Student: The target is a DNA primase/nucleoside triphosphatase C-terminal domain-containing protein from Phytophthora parasitica: MTTASNEGIVNYVNELKESGLNGIVHTESQGQYRVERDIMYQHYQRWCETAGEVPDKRSKFCEKLSKLDKRITFKRYKESGATPYGFFFPIDFNQV

The starting design is a nanobody, numbered sequentially along its chain: EVQLVESGGGLVQAGGSLRLSCVASGITVGTNALAWYRQPPGNERDWVATIYLEYTAYADSVKGRFTVSRDNAKNTLYLQMNSLEPEDTATYYCWDPQNGIWGQGTLVTVSS

Co-folded model of the target and the binder:
């Protein structure tokens, strides 16, 4: 148990490991699942609301999420003349 | 099909105000996450603001000057832009990240 257990994002990552991306819109790309930044953050905020947690700011959430699990990558991707950010997950992220 | 159509752009003097509209079809503005992006001339599209239910978020450069809101009855997203600066000159786009759909954009030019 780390001091980060006081943060909703740690609890959120643990729930992601159990549930995977069920209920989160994602795209399969090159053997990974991609979740757009705002979709991911909105899912996190909604989870926090239900769990009674105060969400981190989006910039902190994005910084922290990939550091909490090395299988999660946060990077830009090409989309119709823009380069939005997305979270990338292995297809087997929730398999135990 | 999902469509997003922006309007309300134009030429405005620095210090002025504009309200942009994004009319949606094929989705429900009140329940989808929606965002405003802007593309300054010669640059990439940059995030401006997001709205989801009762939560809003803003880029630091626009906090206190811009307000995102919606009218669920008209299925329309708004961006109220106050205290405009020449650096706000850009094509403004609304975006539905859930469906991967962008509008065509509306040009805002802020003159000094």

How does it sit?

Tutor: In CDR3, W95 rests against target E36 and P84, P97 against E36 and I39, and Q98 against V25 and I39. Y52 in CDR2 meets the target's helical Q42. From the framework, W47 lies on target R58, while R45 and W102 reach target loop residue A82. Every structure and outcome here is computed, not measured.

Student: Is the predicted effect of Q98N on affinity positive, negative, or null?

Tutor: Strongly negative. Glutamine reaches target V25 and I39, while the mutant has no reliable placement. Asparagine, one carbon shorter, may lack the reach in this setting. The start remains the working design.

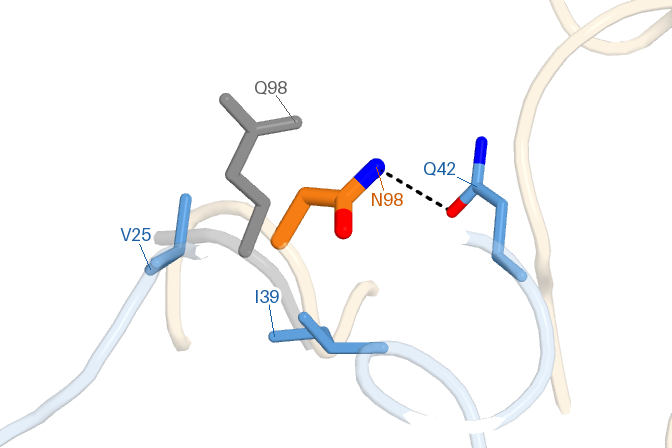
Q98N near target V25, I39 and Q42, with the old side chain gray, the new one orange and target residues blue. Each close-up shows one of several predicted models, with close polar atoms joined by dashes; some don't hold up in repeat predictions, and the text doesn't count them.

Student: Does P97F compromise predicted binding relative to the working design?

Tutor: Yes, severely. Proline sits against target E36 and I39, and with phenylalanine no convincing complex forms. The large ring may fit poorly there, so P97 stays.

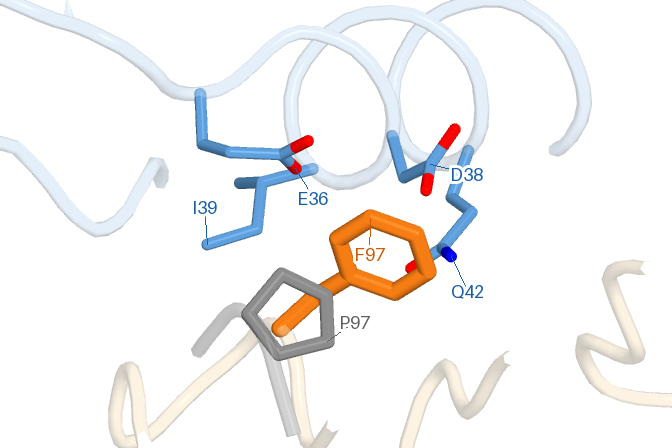
P97F overlaid on the starting pose, with target E36, D38, I39 and Q42.

Student: Is Y52L with P97I favorable or unfavorable for predicted binding?

Tutor: Highly favorable, and this becomes the working design. L52 keeps tyrosine's contact with target Q42 and adds I39, while I97 retains E36 and I39. Elsewhere, binder A33 gains target I39, Y55 gains Q42, and W102 hydrogen-bonds to E79. Branched aliphatic side chains plausibly suit the hydrophobic I39, though neither change can be credited alone.

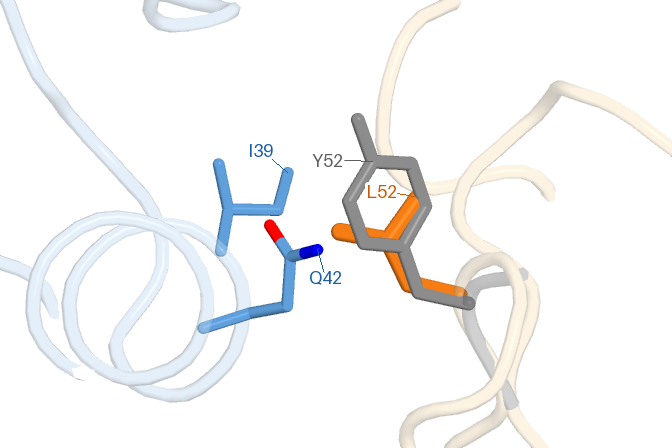
Y52L beside target I39 and Q42, with the earlier binder overlaid on the mutant's pose.

Student: Would I97R help or hurt the modelled interaction?

Tutor: It hurts badly and is dropped. Isoleucine's contacts with target E36 and I39 give way to an uncertain placement. Arginine could in principle pair with E36, but compact nonpolar packing seems to matter more.

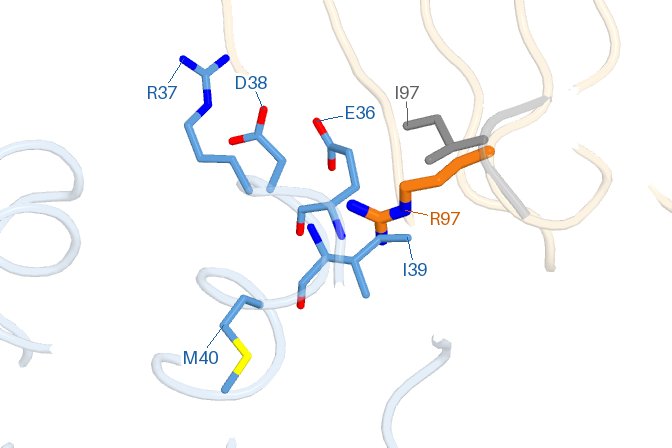
I97R overlaid on the working design's pose, with target E36, R37, D38, I39 and M40.

Student: In the model, does A33S with A57G tighten or loosen the complex?

Tutor: It loosens it considerably, so both alanines stay. In CDR1, S33 still touches target I39. In CDR2, A57 grazes target D38 and R58, whereas glycine makes no steady contact. Binder L52 gains target D38, but Y55 loses Q45, and binder E54 approaches the like-charged target E49. That repulsion, or a hydroxyl beside I39, could contribute.

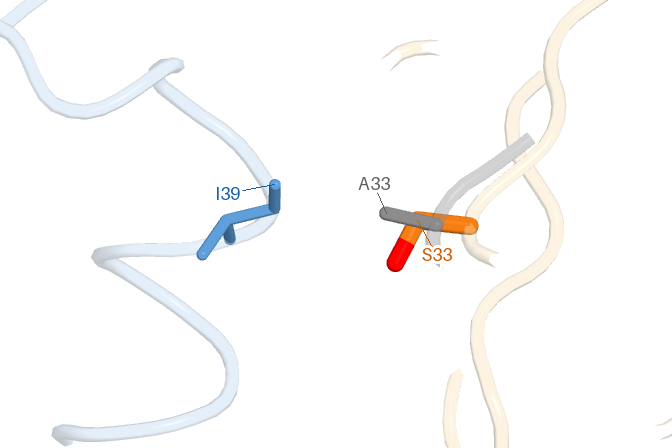
A33S beside target I39.

Student: True or false: I97K with Q98T would favor predicted binding.

Tutor: False; the pair strongly disfavors it and is discarded. I97 contacts target E36 and I39, and Q98 now touches only V25. The mutant finds no dependable position. Lysine may share arginine's difficulty, but threonine's part is unknown.

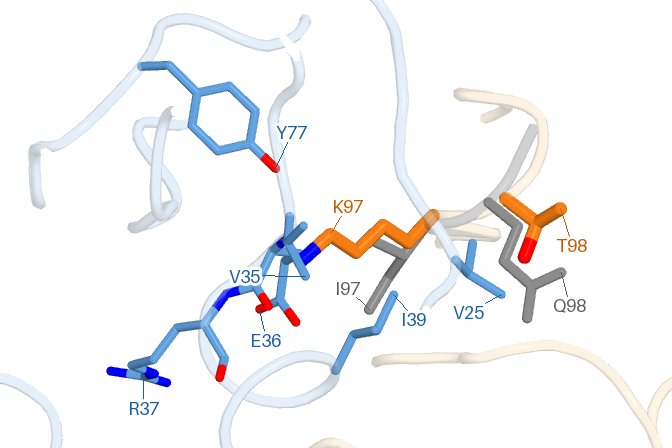
I97K and Q98T overlaid on the working design's pose, with target V25, V35, E36, R37, I39 and Y77.

Student: What is the predicted effect of Y55F with W95F on affinity?

Tutor: Very negative, with no clear docking, so neither is kept. Y55 hydrogen-bonds to target D38 and lies against D38, Y41, Q42 and Q45. W95 spans target E36, E79 and P84. Phenylalanine removes the hydroxyl at 55 and shrinks the ring at 95, and either loss could matter.

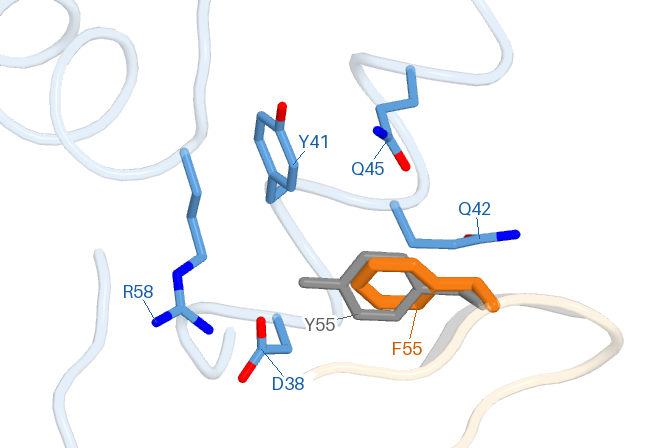
Y55F overlaid on the working design's pose, with target D38, Y41, Q42, Q45 and R58.

Student: Does L52S with L53H compromise predicted binding?

Tutor: Yes, heavily, and both leucines remain. L52 covers target I39 and Q42, while L53 only brushes Q42 and R46. The model cannot place the mutant with confidence. Serine's smaller, polar side chain is a plausible cause, though histidine may contribute.

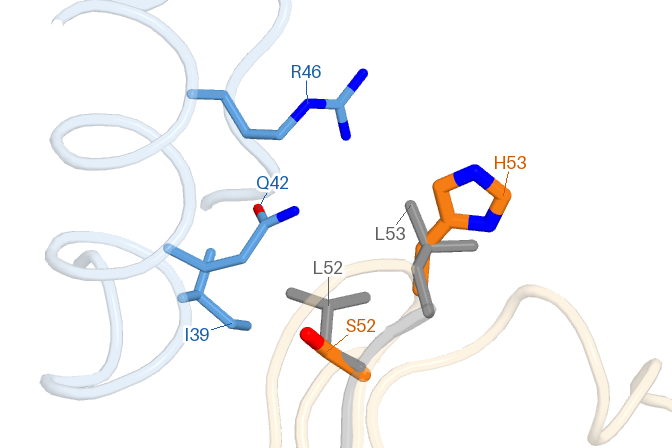
L52S and L53H overlaid on the working design's pose, with target I39, Q42 and R46.

Student: Is I97R with Q98W favorable or unfavorable in the prediction?

Tutor: Very unfavorable, so it is set aside. No reliable arrangement replaces the contacts of I97 with target E36 and I39, or of Q98 with V25. Arginine is already damaging alone, so we learn only that tryptophan does not rescue it.

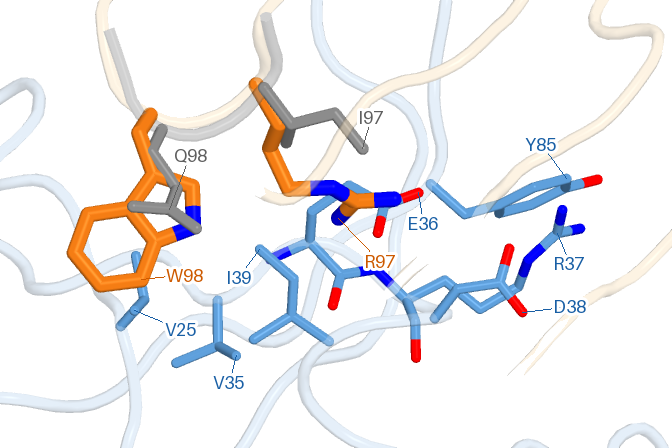
I97R and Q98W overlaid on the working design's pose, with target V25, V35, E36, R37, D38, I39 and Y85.

Student: Would G100Y help or hurt the predicted interaction?

Tutor: It hurts greatly, leaving the docking unresolved, and G100 stays. This CDR3 glycine only skims target E79, so lost contact explains little. The loop may need glycine's backbone freedom, or lack room for a side chain.

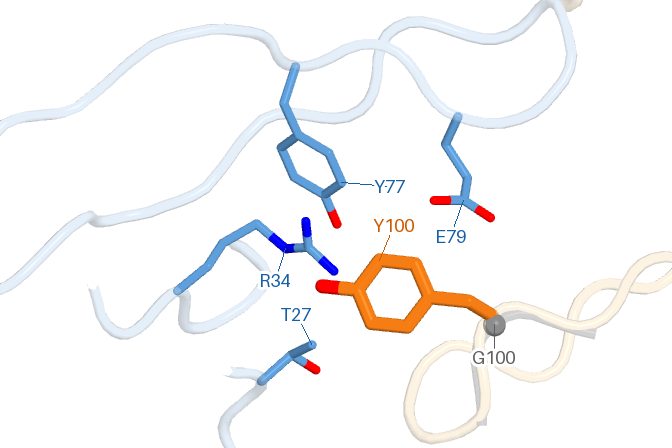
G100Y overlaid on the working design's pose, with target T27, R34, Y77 and E79.

Student: With L52 and I97 present, does Q98N tighten or loosen the modelled complex?

Tutor: It tightens it, and joins the working design. Both amides touch target V25, so contacts don't explain the gain. The same change is harmful in the starting design, where Q98 also reaches target I39. Perhaps that reach is dispensable once other residues cover I39.

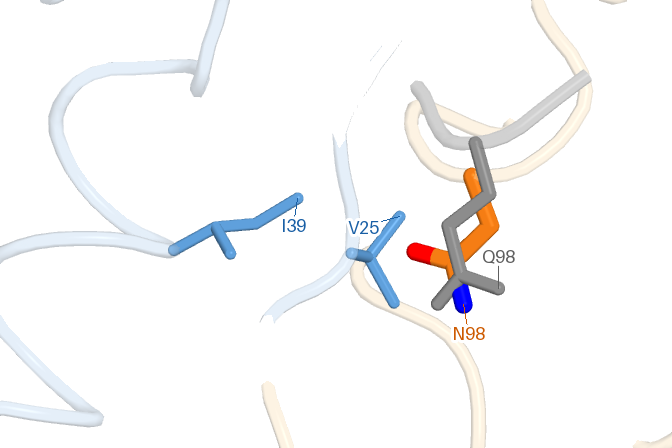
Q98N beside target V25 and I39.

Student: True or false: T50Q with N98W would favor predicted binding.

Tutor: False; it sharply disfavors binding and is not kept. T50 in CDR2 sits against target D38, and N98 against V25, but the mutant has no trustworthy placement. Both replacements are larger, so crowding at either site is possible.

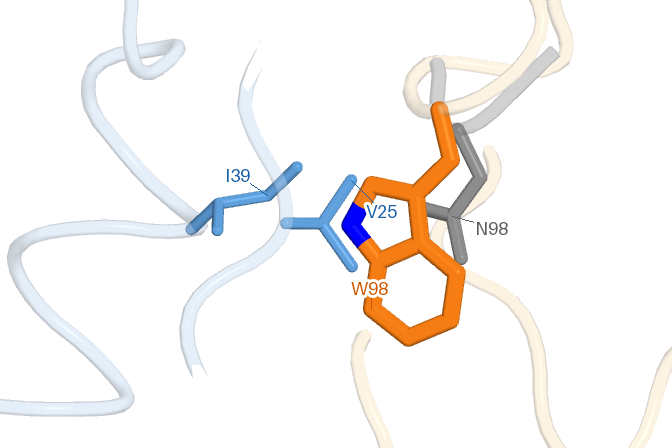
N98W overlaid on the working design's pose, with target V25 and I39.

Student: Is the predicted effect of L52F with I97N positive, negative, or null?

Tutor: Strongly negative, so L52 and I97 remain. Both touch target I39, with L52 also on Q42 and I97 on E36. With an aromatic ring and a polar amide instead, no convincing complex emerges. Disturbed packing around I39 is plausible, from either change.

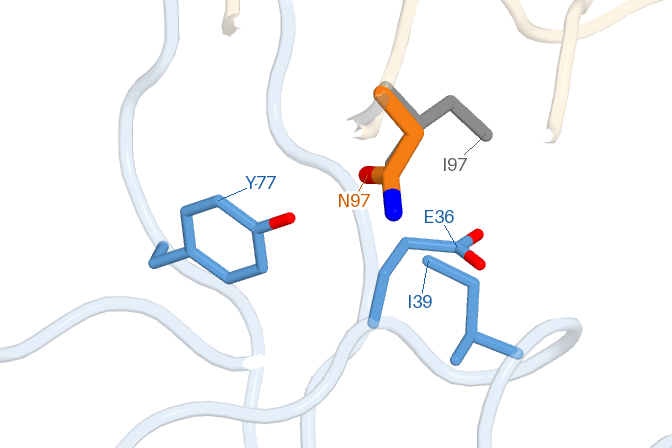
I97N overlaid on the working design's pose, with target E36, I39 and Y77.

Student: Does G100D compromise predicted binding?

Tutor: Yes, severely, and it is dropped. Glycine's light touch on target E79 gives way to an uncertain placement. Aspartate could repel E79, but uncharged tyrosine also does badly, so a need for glycine's size or flexibility better fits both.

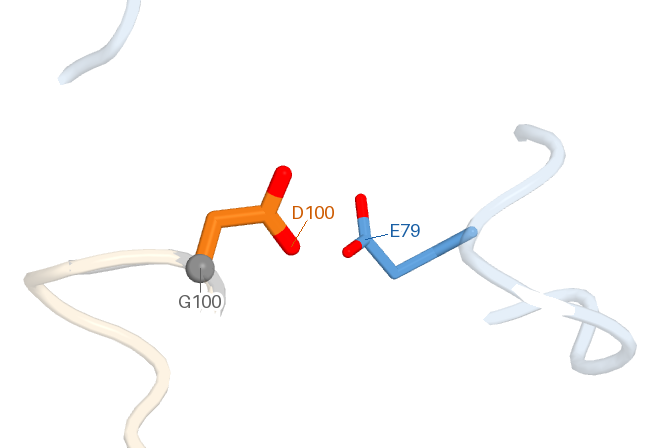
G100D overlaid on the working design's pose, with target E79.

Student: Is A33I with Y55I favorable or unfavorable for modelled binding?

Tutor: Highly unfavorable, with no settled position, so neither carries forward. Isoleucine at 33 might crowd target I39, which alanine already touches. At 55 it cannot supply tyrosine's hydrogen bond to target D38, or a broad ring against Y41, Q42 and Q45. The two effects can't be separated.

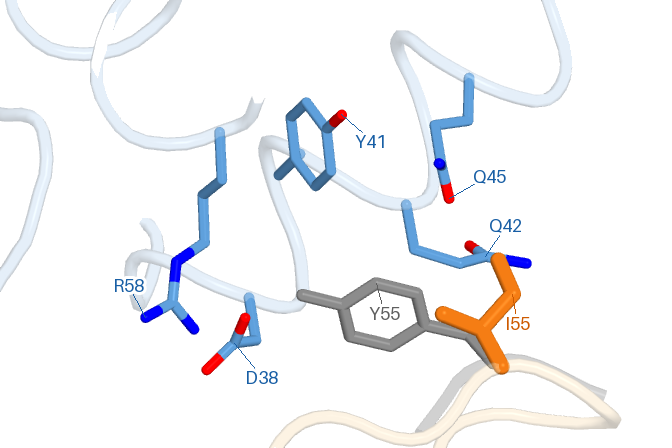
Y55I overlaid on the working design's pose, with target D38, Y41, Q42, Q45 and R58.

Student: Would I97S help or hurt the predicted interaction?

Tutor: It hurts badly, and I97 stays. Isoleucine fills the space by target E36 and I39, whereas the serine mutant docks unreliably. Small serine and long arginine both do poorly, suggesting a need for moderate nonpolar bulk.

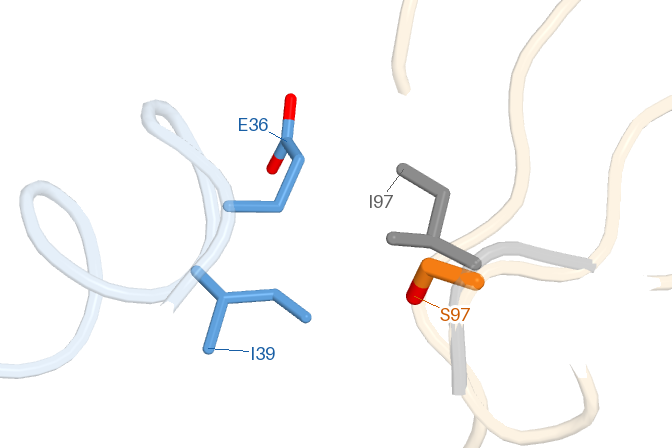
I97S overlaid on the working design's pose, with target E36 and I39.

Student: Which design is best overall?

Tutor: The one carrying Y52L, P97I and Q98N, which has a confidently modelled interface and is predicted to bind far better than the start: EVQLVESGGGLVQAGGSLRLSCVASGITVGTNALAWYRQPPGNERDWVATILLEYTAYADSVKGRFTVSRDNAKNTLYLQMNSLEPEDTATYYCWDINNGIWGQGTLVTVSS

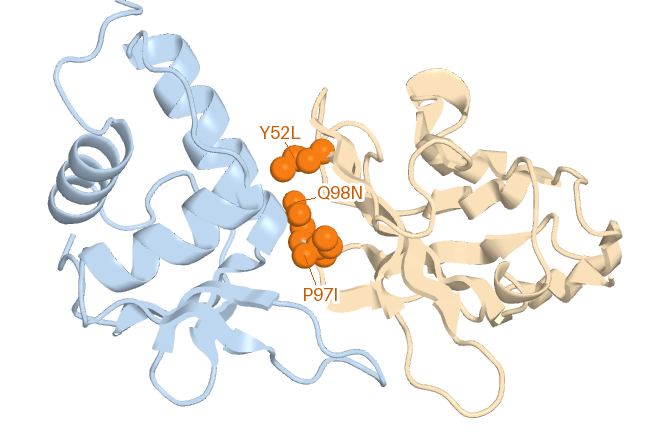
The whole final complex, with the target pale blue, the binder pale orange and side chains differing from the start as orange spheres.

Student: What does this target want from a binder?

Tutor: The predictions favor a nonpolar cluster around target I39: small A33 with aliphatic L52 and I97. They favor aromatic Y55 along the helix, its hydroxyl bonded to target D38, beside compact T50, and broad W95 across target E36, E79 and P84. Support for residues changed only in pairs is less direct. In this setting, N98 suits target V25.

The framework contributes too, though it is never varied. Binder R45 hydrogen-bonds to the backbone of target S80 and G81, W102 bonds to target E79, Y37 meets target A82, and W47 rests on target R58.

The predictions argue against charged, polar or aromatic replacements at binder 97, and against replacing G100 despite its faint contact. They also caution against assuming that a change behaves the same once its neighbors differ.